# Substitutions in a nanobody designed against a DUF3237 domain-containing protein

Target, a DUF3237 domain-containing protein: MPGEFYIEGKKQQETLEQLRGEEPVTGSTVASWQLAEGEVAVIGETGKRFKIHDLTLSIHNLVGNQITIRLYKPVYGIERCCYEQIFDAGSDPPGLPVINGTWAIHDVLRVTLESNNAADNNRVVDYDYMLEAMS

Starting nanobody (VHH): EVQLVESGGGLVQAGGSLGLSCSASGLISEDYTMGWYRQAPGKQREFVARIGPLGSTAYADTVKGRFTISRDNAKNTVYLQMNSLKPEDTAVYYCSSRYAYLDVYWGQGTLVTVSS

Folding the sequences together gives this model.
């Protein structure tokens, strides 16, 4: 929803529309992280293009020593795992920069997490990123 | 249709070794996480090991250092090598396969009995 601006005329409104497209997105997901690979977030939309900036996950609520985070995206119509990294909740920083920079994505980007420790089941994982639409 | 078939279970003495395998059919993508879980009588199913599509491995603390998971994508097969077996490892071992948000698929299980 565009913000309401009291700046001179229609030209200012058109300039604002040209600058739109970056949106902070935050959220939280609960899953049985040790029982199975859980879906943290699905970012984007089928048939659309976007840029995602600085995807960060918070694992401050987790205690497993093998927390695996994966990213999946379509490559020529087939979803492929394009990122897989293991973290230790006891020694790694709780804020994990999973995408450090900008990725251009079409369709969707899927973010998953799994843990080796049953104490992580039903604990909250938070996420934070900037989303920029592409026309 | 996905089918997972475990094999290799049996009776082994404590301190021994046993190799399990799980053949997958109908699920041909190397983008699936594969895993092993186990359930002893009267206990909840517990995680044993998982291997991800890019080769990362994870183990329950109770088996780390003794068990090794591996996969052969050409054969659509995942393996669990179990060394230094203990009576506490006695359980039905289940192979699993999960893709991100898809349902978890389970095999029928193979019994491993470790005698003292």
């Amino acid at each position: 929803m565009p913000g309401e601006f009291y700046i001179e005329g229609k030209k200012q409104q058109e300039t604002l529309e040209q600058l739109r497209g970056e949106e902070p997105v935050t959220g939280s997901t609960v899953a049985s992280w040790q029982l199975a690979e859980g879906e943290v977030a699905v970012i984007g939309e089928t048939g659309k293009r976007f840029k995602i900036h600085d995807l960060t996950l918070s694992i401050h609520n987790l205690v497993g020593n093998q927390i695996t985070i994966r990213l999946y995206k379509p490559v020529y119509g087939i979803e492929r795992c394009c990122y897989e990294q293991i973290f230790d909740a006891g020694s790694d920083p709780p804020g994990l920069p999973v995408i450090n920079g900008t990725w251009a994505i079409h369709d969707v980007l899927r973010v998953t997490l799994e843990s080796n420790n049953a104490a992580d089941n039903n604990r909250v994982v938070d996420y934070d990123y900037m989303l920029e639409a592409m026309s | 249709e996905v089918q997972l078939v475990e094999s290799g279970g049996g009776l082994v003495q404590a301190g021994g070794s046993l190799g399990l395998s799980c053949s997958a059919s109908g699920l041909i993508s190397e983008d699936y996480t594969m895993g092993w879980y186990r359930q002893a009588p009267g206990k909840q199913r517990e995680f044993v090991a998982r291997i991800g599509p890019l080769g990362s491995t994870a183990y329950a603390d109770t088996v780390k250092g003794r068990f090794t998971i591996s996969r052969d994508n050409a054969k659509n097969t995942v393996y669990l090598q179990m060394n230094s077996l203990k009576p506490e490892d006695t359980a039905v071992y289940y192979c699993s396969s999960r893709y991100a948000y898809l349902d978890v698929y389970w095999g029928q299980g193979t019994l491993v009995t470790v005698s003292s």

The site is a set of target strands and neighboring loops. The binder's CDR2 lies along target C81 to I86, hydrogen bonding to E84, while binder R50 forms a salt bridge with target E114. CDR3 faces target E37, Y72, E79 and R110. In CDR1, D31 pairs with target R80, and the framework meets target Q34, L35, N65 and N116.

All structures are predicted, and every binding outcome is computed from them rather than measured. Each variant is compared with the reference, the best design up to that point. Substitutions are always in the binder, and numbering is sequential along each chain rather than by an antibody scheme.

## CDR2 and the strand around target E84

With P53L/A58L/Y101E in the binder, predicted affinity falls sharply. In the reference, P53 rests against target R70 and C81, A58 against Q66, and Y101 of CDR3 against R110. The variant cannot be placed reliably on the target, so its contacts are unknown. Two leucines may crowd CDR2, but no single substitution can be blamed.

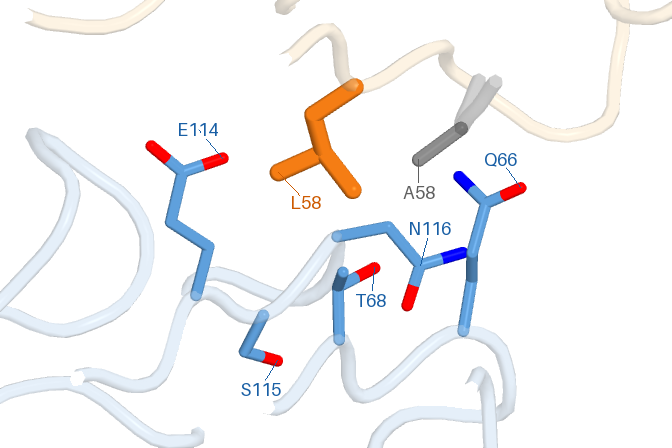
A58L beside target Q66, T68 and N116, with the old side chain in gray, the new one in orange and target residues in blue. Each close-up shows one of several predicted models, with close polar atoms joined by dashes; some don't hold up in repeat predictions, and the text doesn't count them.

For G52Q/P53W/S56Y, the computed result is a large loss in affinity. Originally, G52 only grazes target R70 and E84, while S56 hydrogen bonds to E84 through both backbone and side chain and lies against I86. All three substitutions add bulk to a closely fitted loop, which may be why no dependable complex emerges.

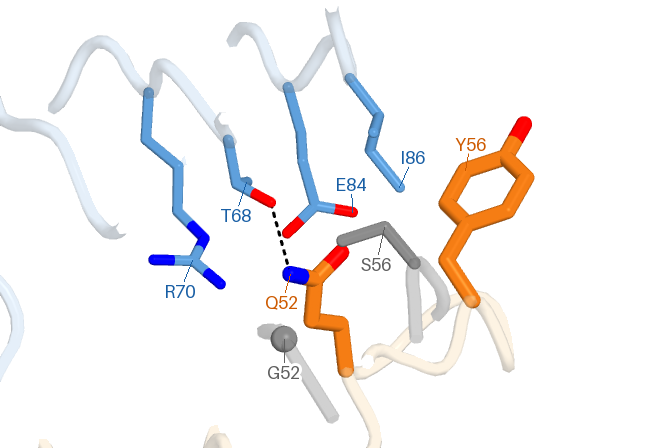
S56Y and G52Q with target T68, R70, E84 and I86.

G52N alone greatly weakens the modelled interaction, again leaving no well-defined binding mode. Glycine's faint contact with target R70 and E84 therefore need not signal spare room. The loop probably requires either the absence of a side chain here or a backbone shape that glycine adopts easily.

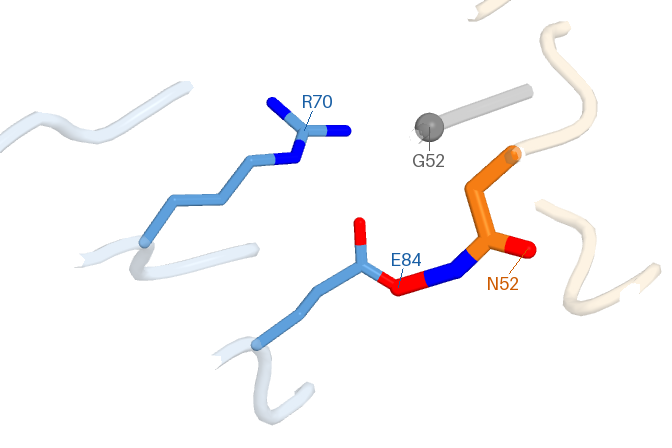
G52N with target R70 and E84.

The predicted effect of P53V/R98S/Y99Q is unfavorable for binding. V53 retains target C81 and adds a backbone hydrogen bond to E84, but gives up proline's packing on R70. In CDR3, R98's packing on target A36 and E37 and Y99's hydrogen bond to E79 give way to marginal contacts. Binder L102 gains contact with target E39, but L54 leaves C81 and Y83, and T33 loses its bond to E37. With losses spread across the loops, the cause is unresolved, and the starting design remains the reference.

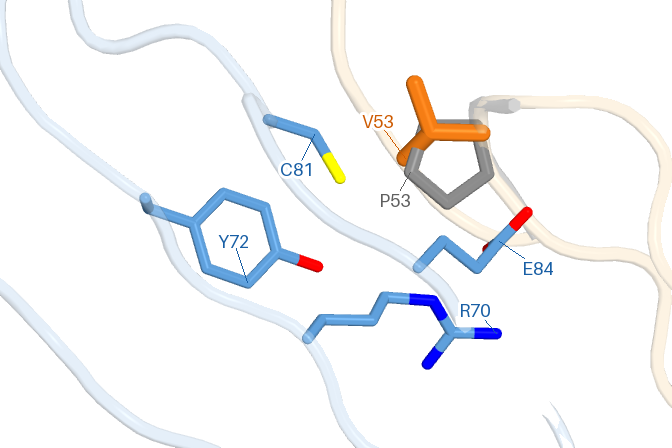
P53V with target R70, Y72, C81 and E84.

## CDR3 and the surface around target E37

L102R improves predicted binding. Neither the leucine nor the arginine holds a persistent contact with the target in this comparison, so the contacts do not explain the gain. A positive charge may suit a surface carrying target E37, E39 and E79. L102R is carried forward in the new reference.

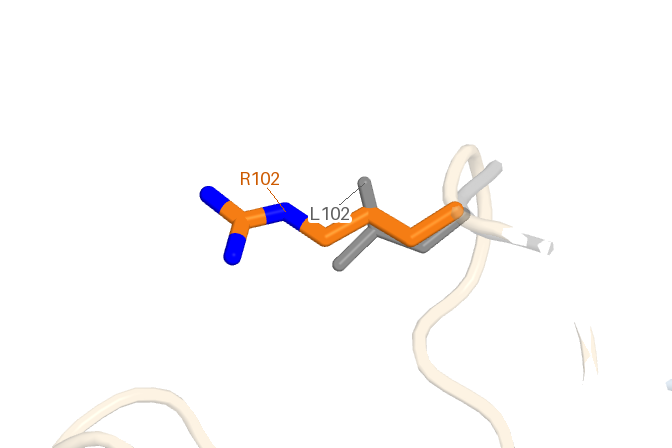
L102R, with no target residue close enough to be drawn.

When A100G is introduced, expected affinity drops steeply. Alanine brushes target E37, Y72 and R110, whereas glycine brushes only E79. Such light contacts hardly account for the size of the loss, and the effect may instead depend on how the surrounding CDR3 sequence shapes the loop.

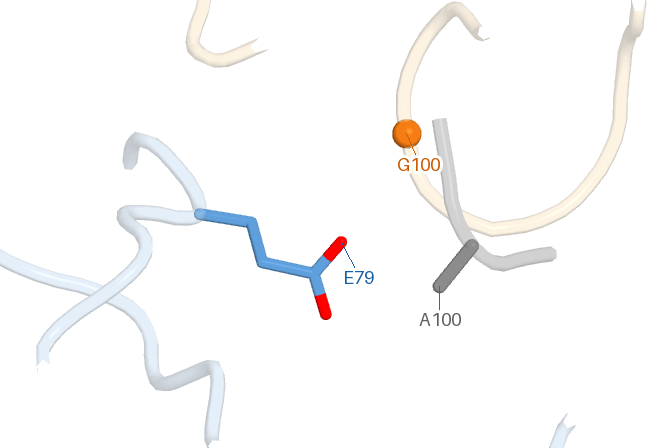
A100G near target E79, with the old binder laid onto the new pose.

The prediction for R98K is a large loss in affinity. Lysine preserves the charge, the packing on target E37 and the hydrogen bond to its backbone, but no longer lies against A36. Farther away, hydrogen bonds from binder T57 to target Q66 and from binder K64 to target N65 disappear. Positive charge at position 98 is evidently not sufficient.

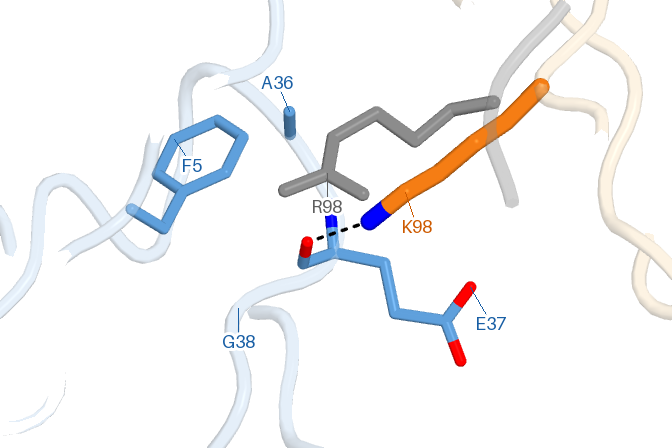
R98K with target F5, A36, E37 and G38.

R98Q strengthens the modelled interaction. Like lysine, glutamine keeps both contacts with target E37 and loses A36, so local contacts do not distinguish the two. Here, however, the distant hydrogen bonds survive, and binder Y99 gains one to the backbone of target E79. The neutral amide may let CDR3 settle more favorably. The reference now carries R98Q/L102R.

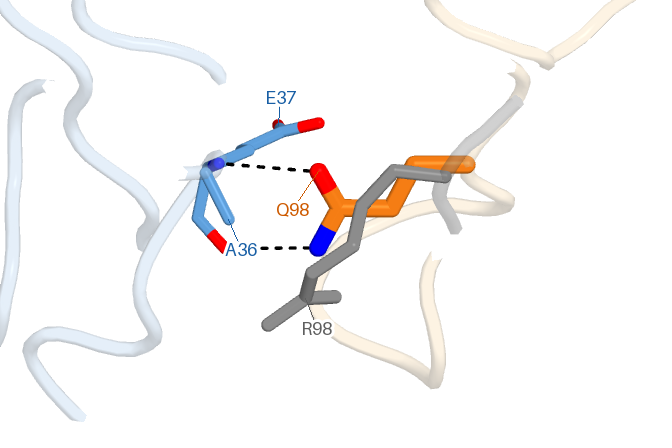
R98Q with target A36 and E37.

## The patch at target Q66, together with CDR3

The computed effect of S56Y/A58G/Y99K is strongly unfavorable for binding. The substitutions remove the serine hydroxyl that bonds to target E84, the methyl group that meets Q66 and the tyrosine that packs and bonds at E79. No reliable arrangement of the complex is obtained, and any of the three could be responsible.

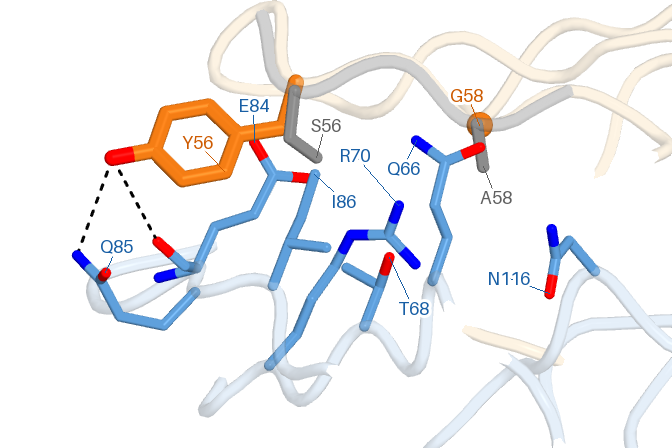
S56Y and A58G with target residues including Q66, E84 and I86.

On its own, A58V reduces predicted binding and is not retained. Valine keeps the contact with target Q66 and also reaches the hydrophobic I86. However, binder T57 and K64 lose their hydrogen bonds to target Q66 and N65, suggesting that the added packing does not repay the disturbance nearby.

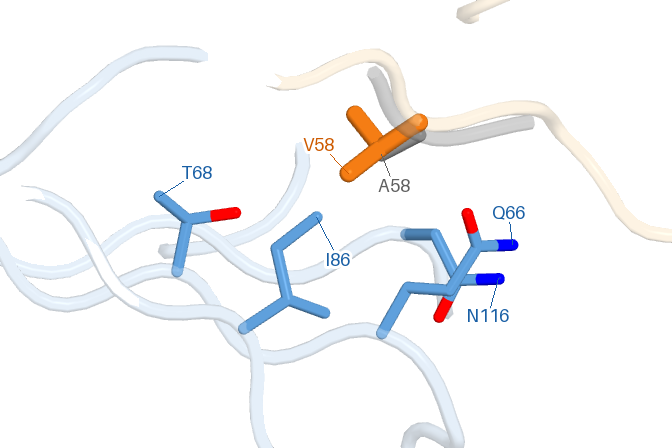
A58V with target Q66, T68, I86 and N116.

With A58V/A100G/Y101G in the binder, predicted affinity rises. V58 again touches target Q66 and I86. In the current reference, A100 rests on target Y72, while Y101 packs on E39 and R110 and hydrogen bonds to the latter. In the variant, G100 bonds to R110 through its backbone, and G101 only skims E37. Binder Y99 gains a hydrogen bond to target E79, and T33 loses its bond to E37. Binder R102 exchanges a salt bridge with E79, present in this reference, for packing against R110.

Because A58V alone is unfavorable, the glycine pair appears to make the difference, perhaps by letting CDR3 rearrange against R110. Neither glycine can be credited separately: A100G was harmful in an earlier background, and Y101G is untested alone. All three substitutions join the reference.

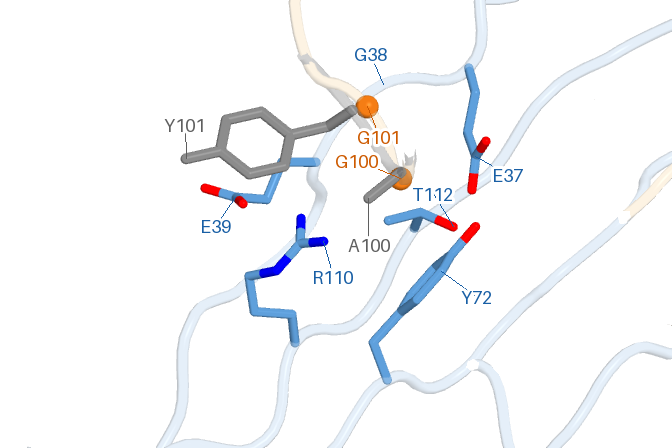
Y101G and A100G with target residues including E37, E39, Y72 and R110.

## The loops facing target R70 and Y72

For P53W, the expected result is a large loss in affinity. Tryptophan keeps target C81 but loses R70, and the adjacent binder L54 loses its packing on C81 and Y83 and its backbone bond to E84. New contacts from binder V58 to target N116, and from binder G100 to E37 and Y72, do not compensate. The bulky ring probably displaces a CDR2 turn that compact proline holds against the strand.

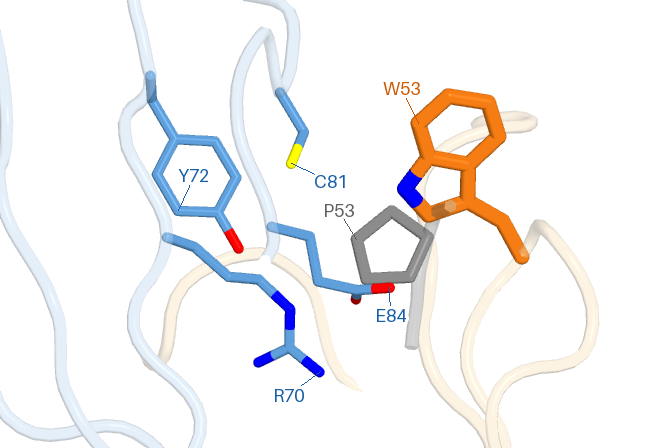
P53W with target R70, Y72, C81 and E84.

G100N markedly weakens the modelled interaction. Asparagine packs on target Y72 and R110 and hydrogen bonds to E79, and binder G101 gains a backbone bond to E37. In exchange, glycine's backbone bond to R110 is lost, along with a Y99 bond to E79 and the packing of R102 on R110. The side chain seems to disrupt the arrangement adopted by the glycine pair.

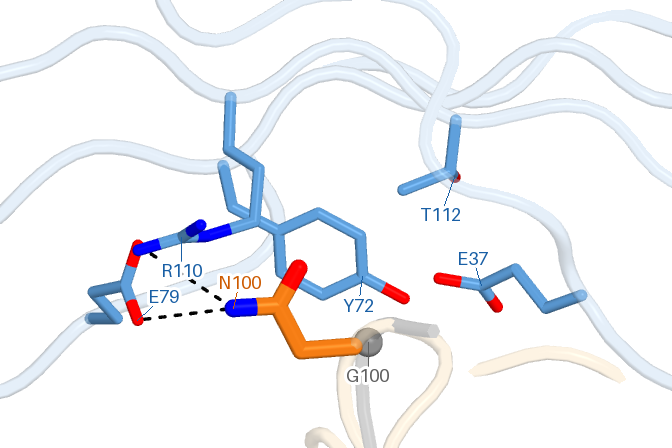
G100N with target E37, Y72, E79, R110 and T112.

The predicted effect of G100Y is strongly unfavorable for binding. Tyrosine spreads across target E37, Y72, E79, R110 and T112 and hydrogen bonds to E79. As with asparagine, target R110 loses both the backbone bond from position 100 and the packing from binder R102. This shared loss suggests that loop geometry matters more here than added contact area.

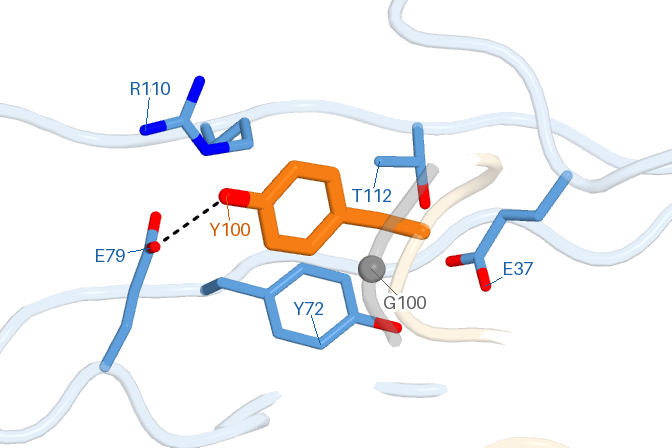
G100Y with target E37, Y72, E79, R110 and T112.

R50K/G52V/G101N sharply reduces computed binding and yields no trustworthy placement on the target. In the reference, R50 pairs with target E114 and hydrogen bonds to the backbones of Q34 and S115, a network that lysine's single amino group would struggle to reproduce. The other substitutions add side chains where G52 sits near target R70 and E84 and where G101 sits near E37. The three effects cannot be separated, and the reference is unchanged.

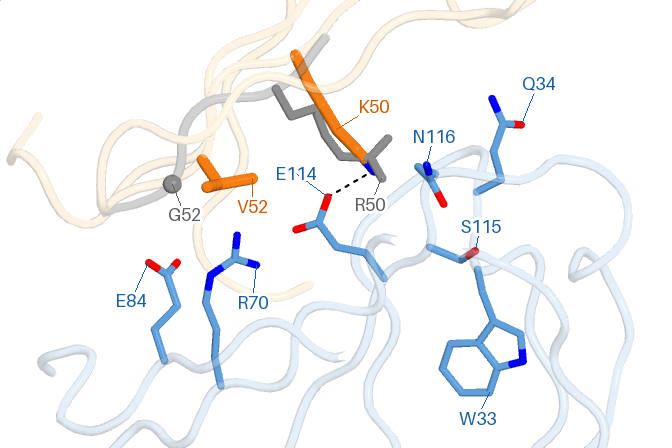
R50K and G52V with target residues including Q34, R70, E84, E114 and S115.

## The whole interface

The best design carries A58V/R98Q/A100G/Y101G/L102R. Its interface is modelled with confidence, and it is predicted to bind far better than the starting nanobody.

Final sequence: EVQLVESGGGLVQAGGSLGLSCSASGLISEDYTMGWYRQAPGKQREFVARIGPLGSTVYADTVKGRFTISRDNAKNTVYLQMNSLKPEDTAVYYCSSQYGGRDVYWGQGTLVTVSS

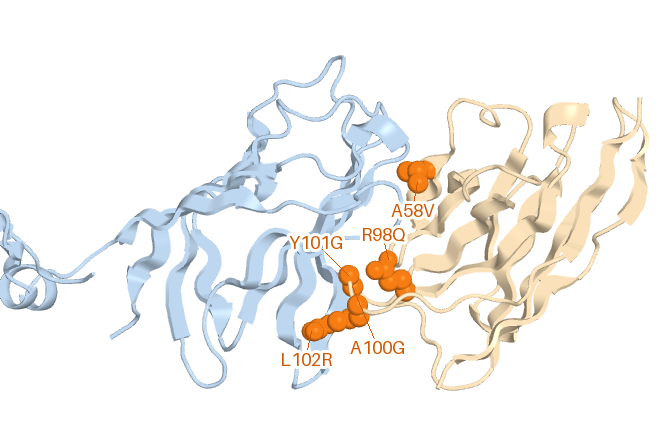
The final complex, with the target in pale blue, the binder in pale orange and side chains that differ from the start as orange spheres.

The predictions favor a compact CDR2, with G52 and P53 shaping a turn in which L54, G55 and S56 bond through their backbones to target E84. Around it, the modelled interface relies on salt bridges from binder R50 to target E114 and from binder D31 to target R80, and on the aromatic framework residues Y37 and F47 at target L35, Q34 and N116. None of these surrounding positions is varied alone. Position 58 suits a small hydrophobic side chain, with valine favored only alongside the CDR3 glycines.

In CDR3, the predictions favor glutamine at 98 against target E37, tyrosine at 99 against Y72 and E79, paired glycines at 100 and 101, and arginine at 102. They disfavor a side chain at 52, bulk at 53, lysine at 98, and asparagine or tyrosine at 100, and they caution against gaining side-chain contacts at the expense of backbone hydrogen bonds to target E84 or R110.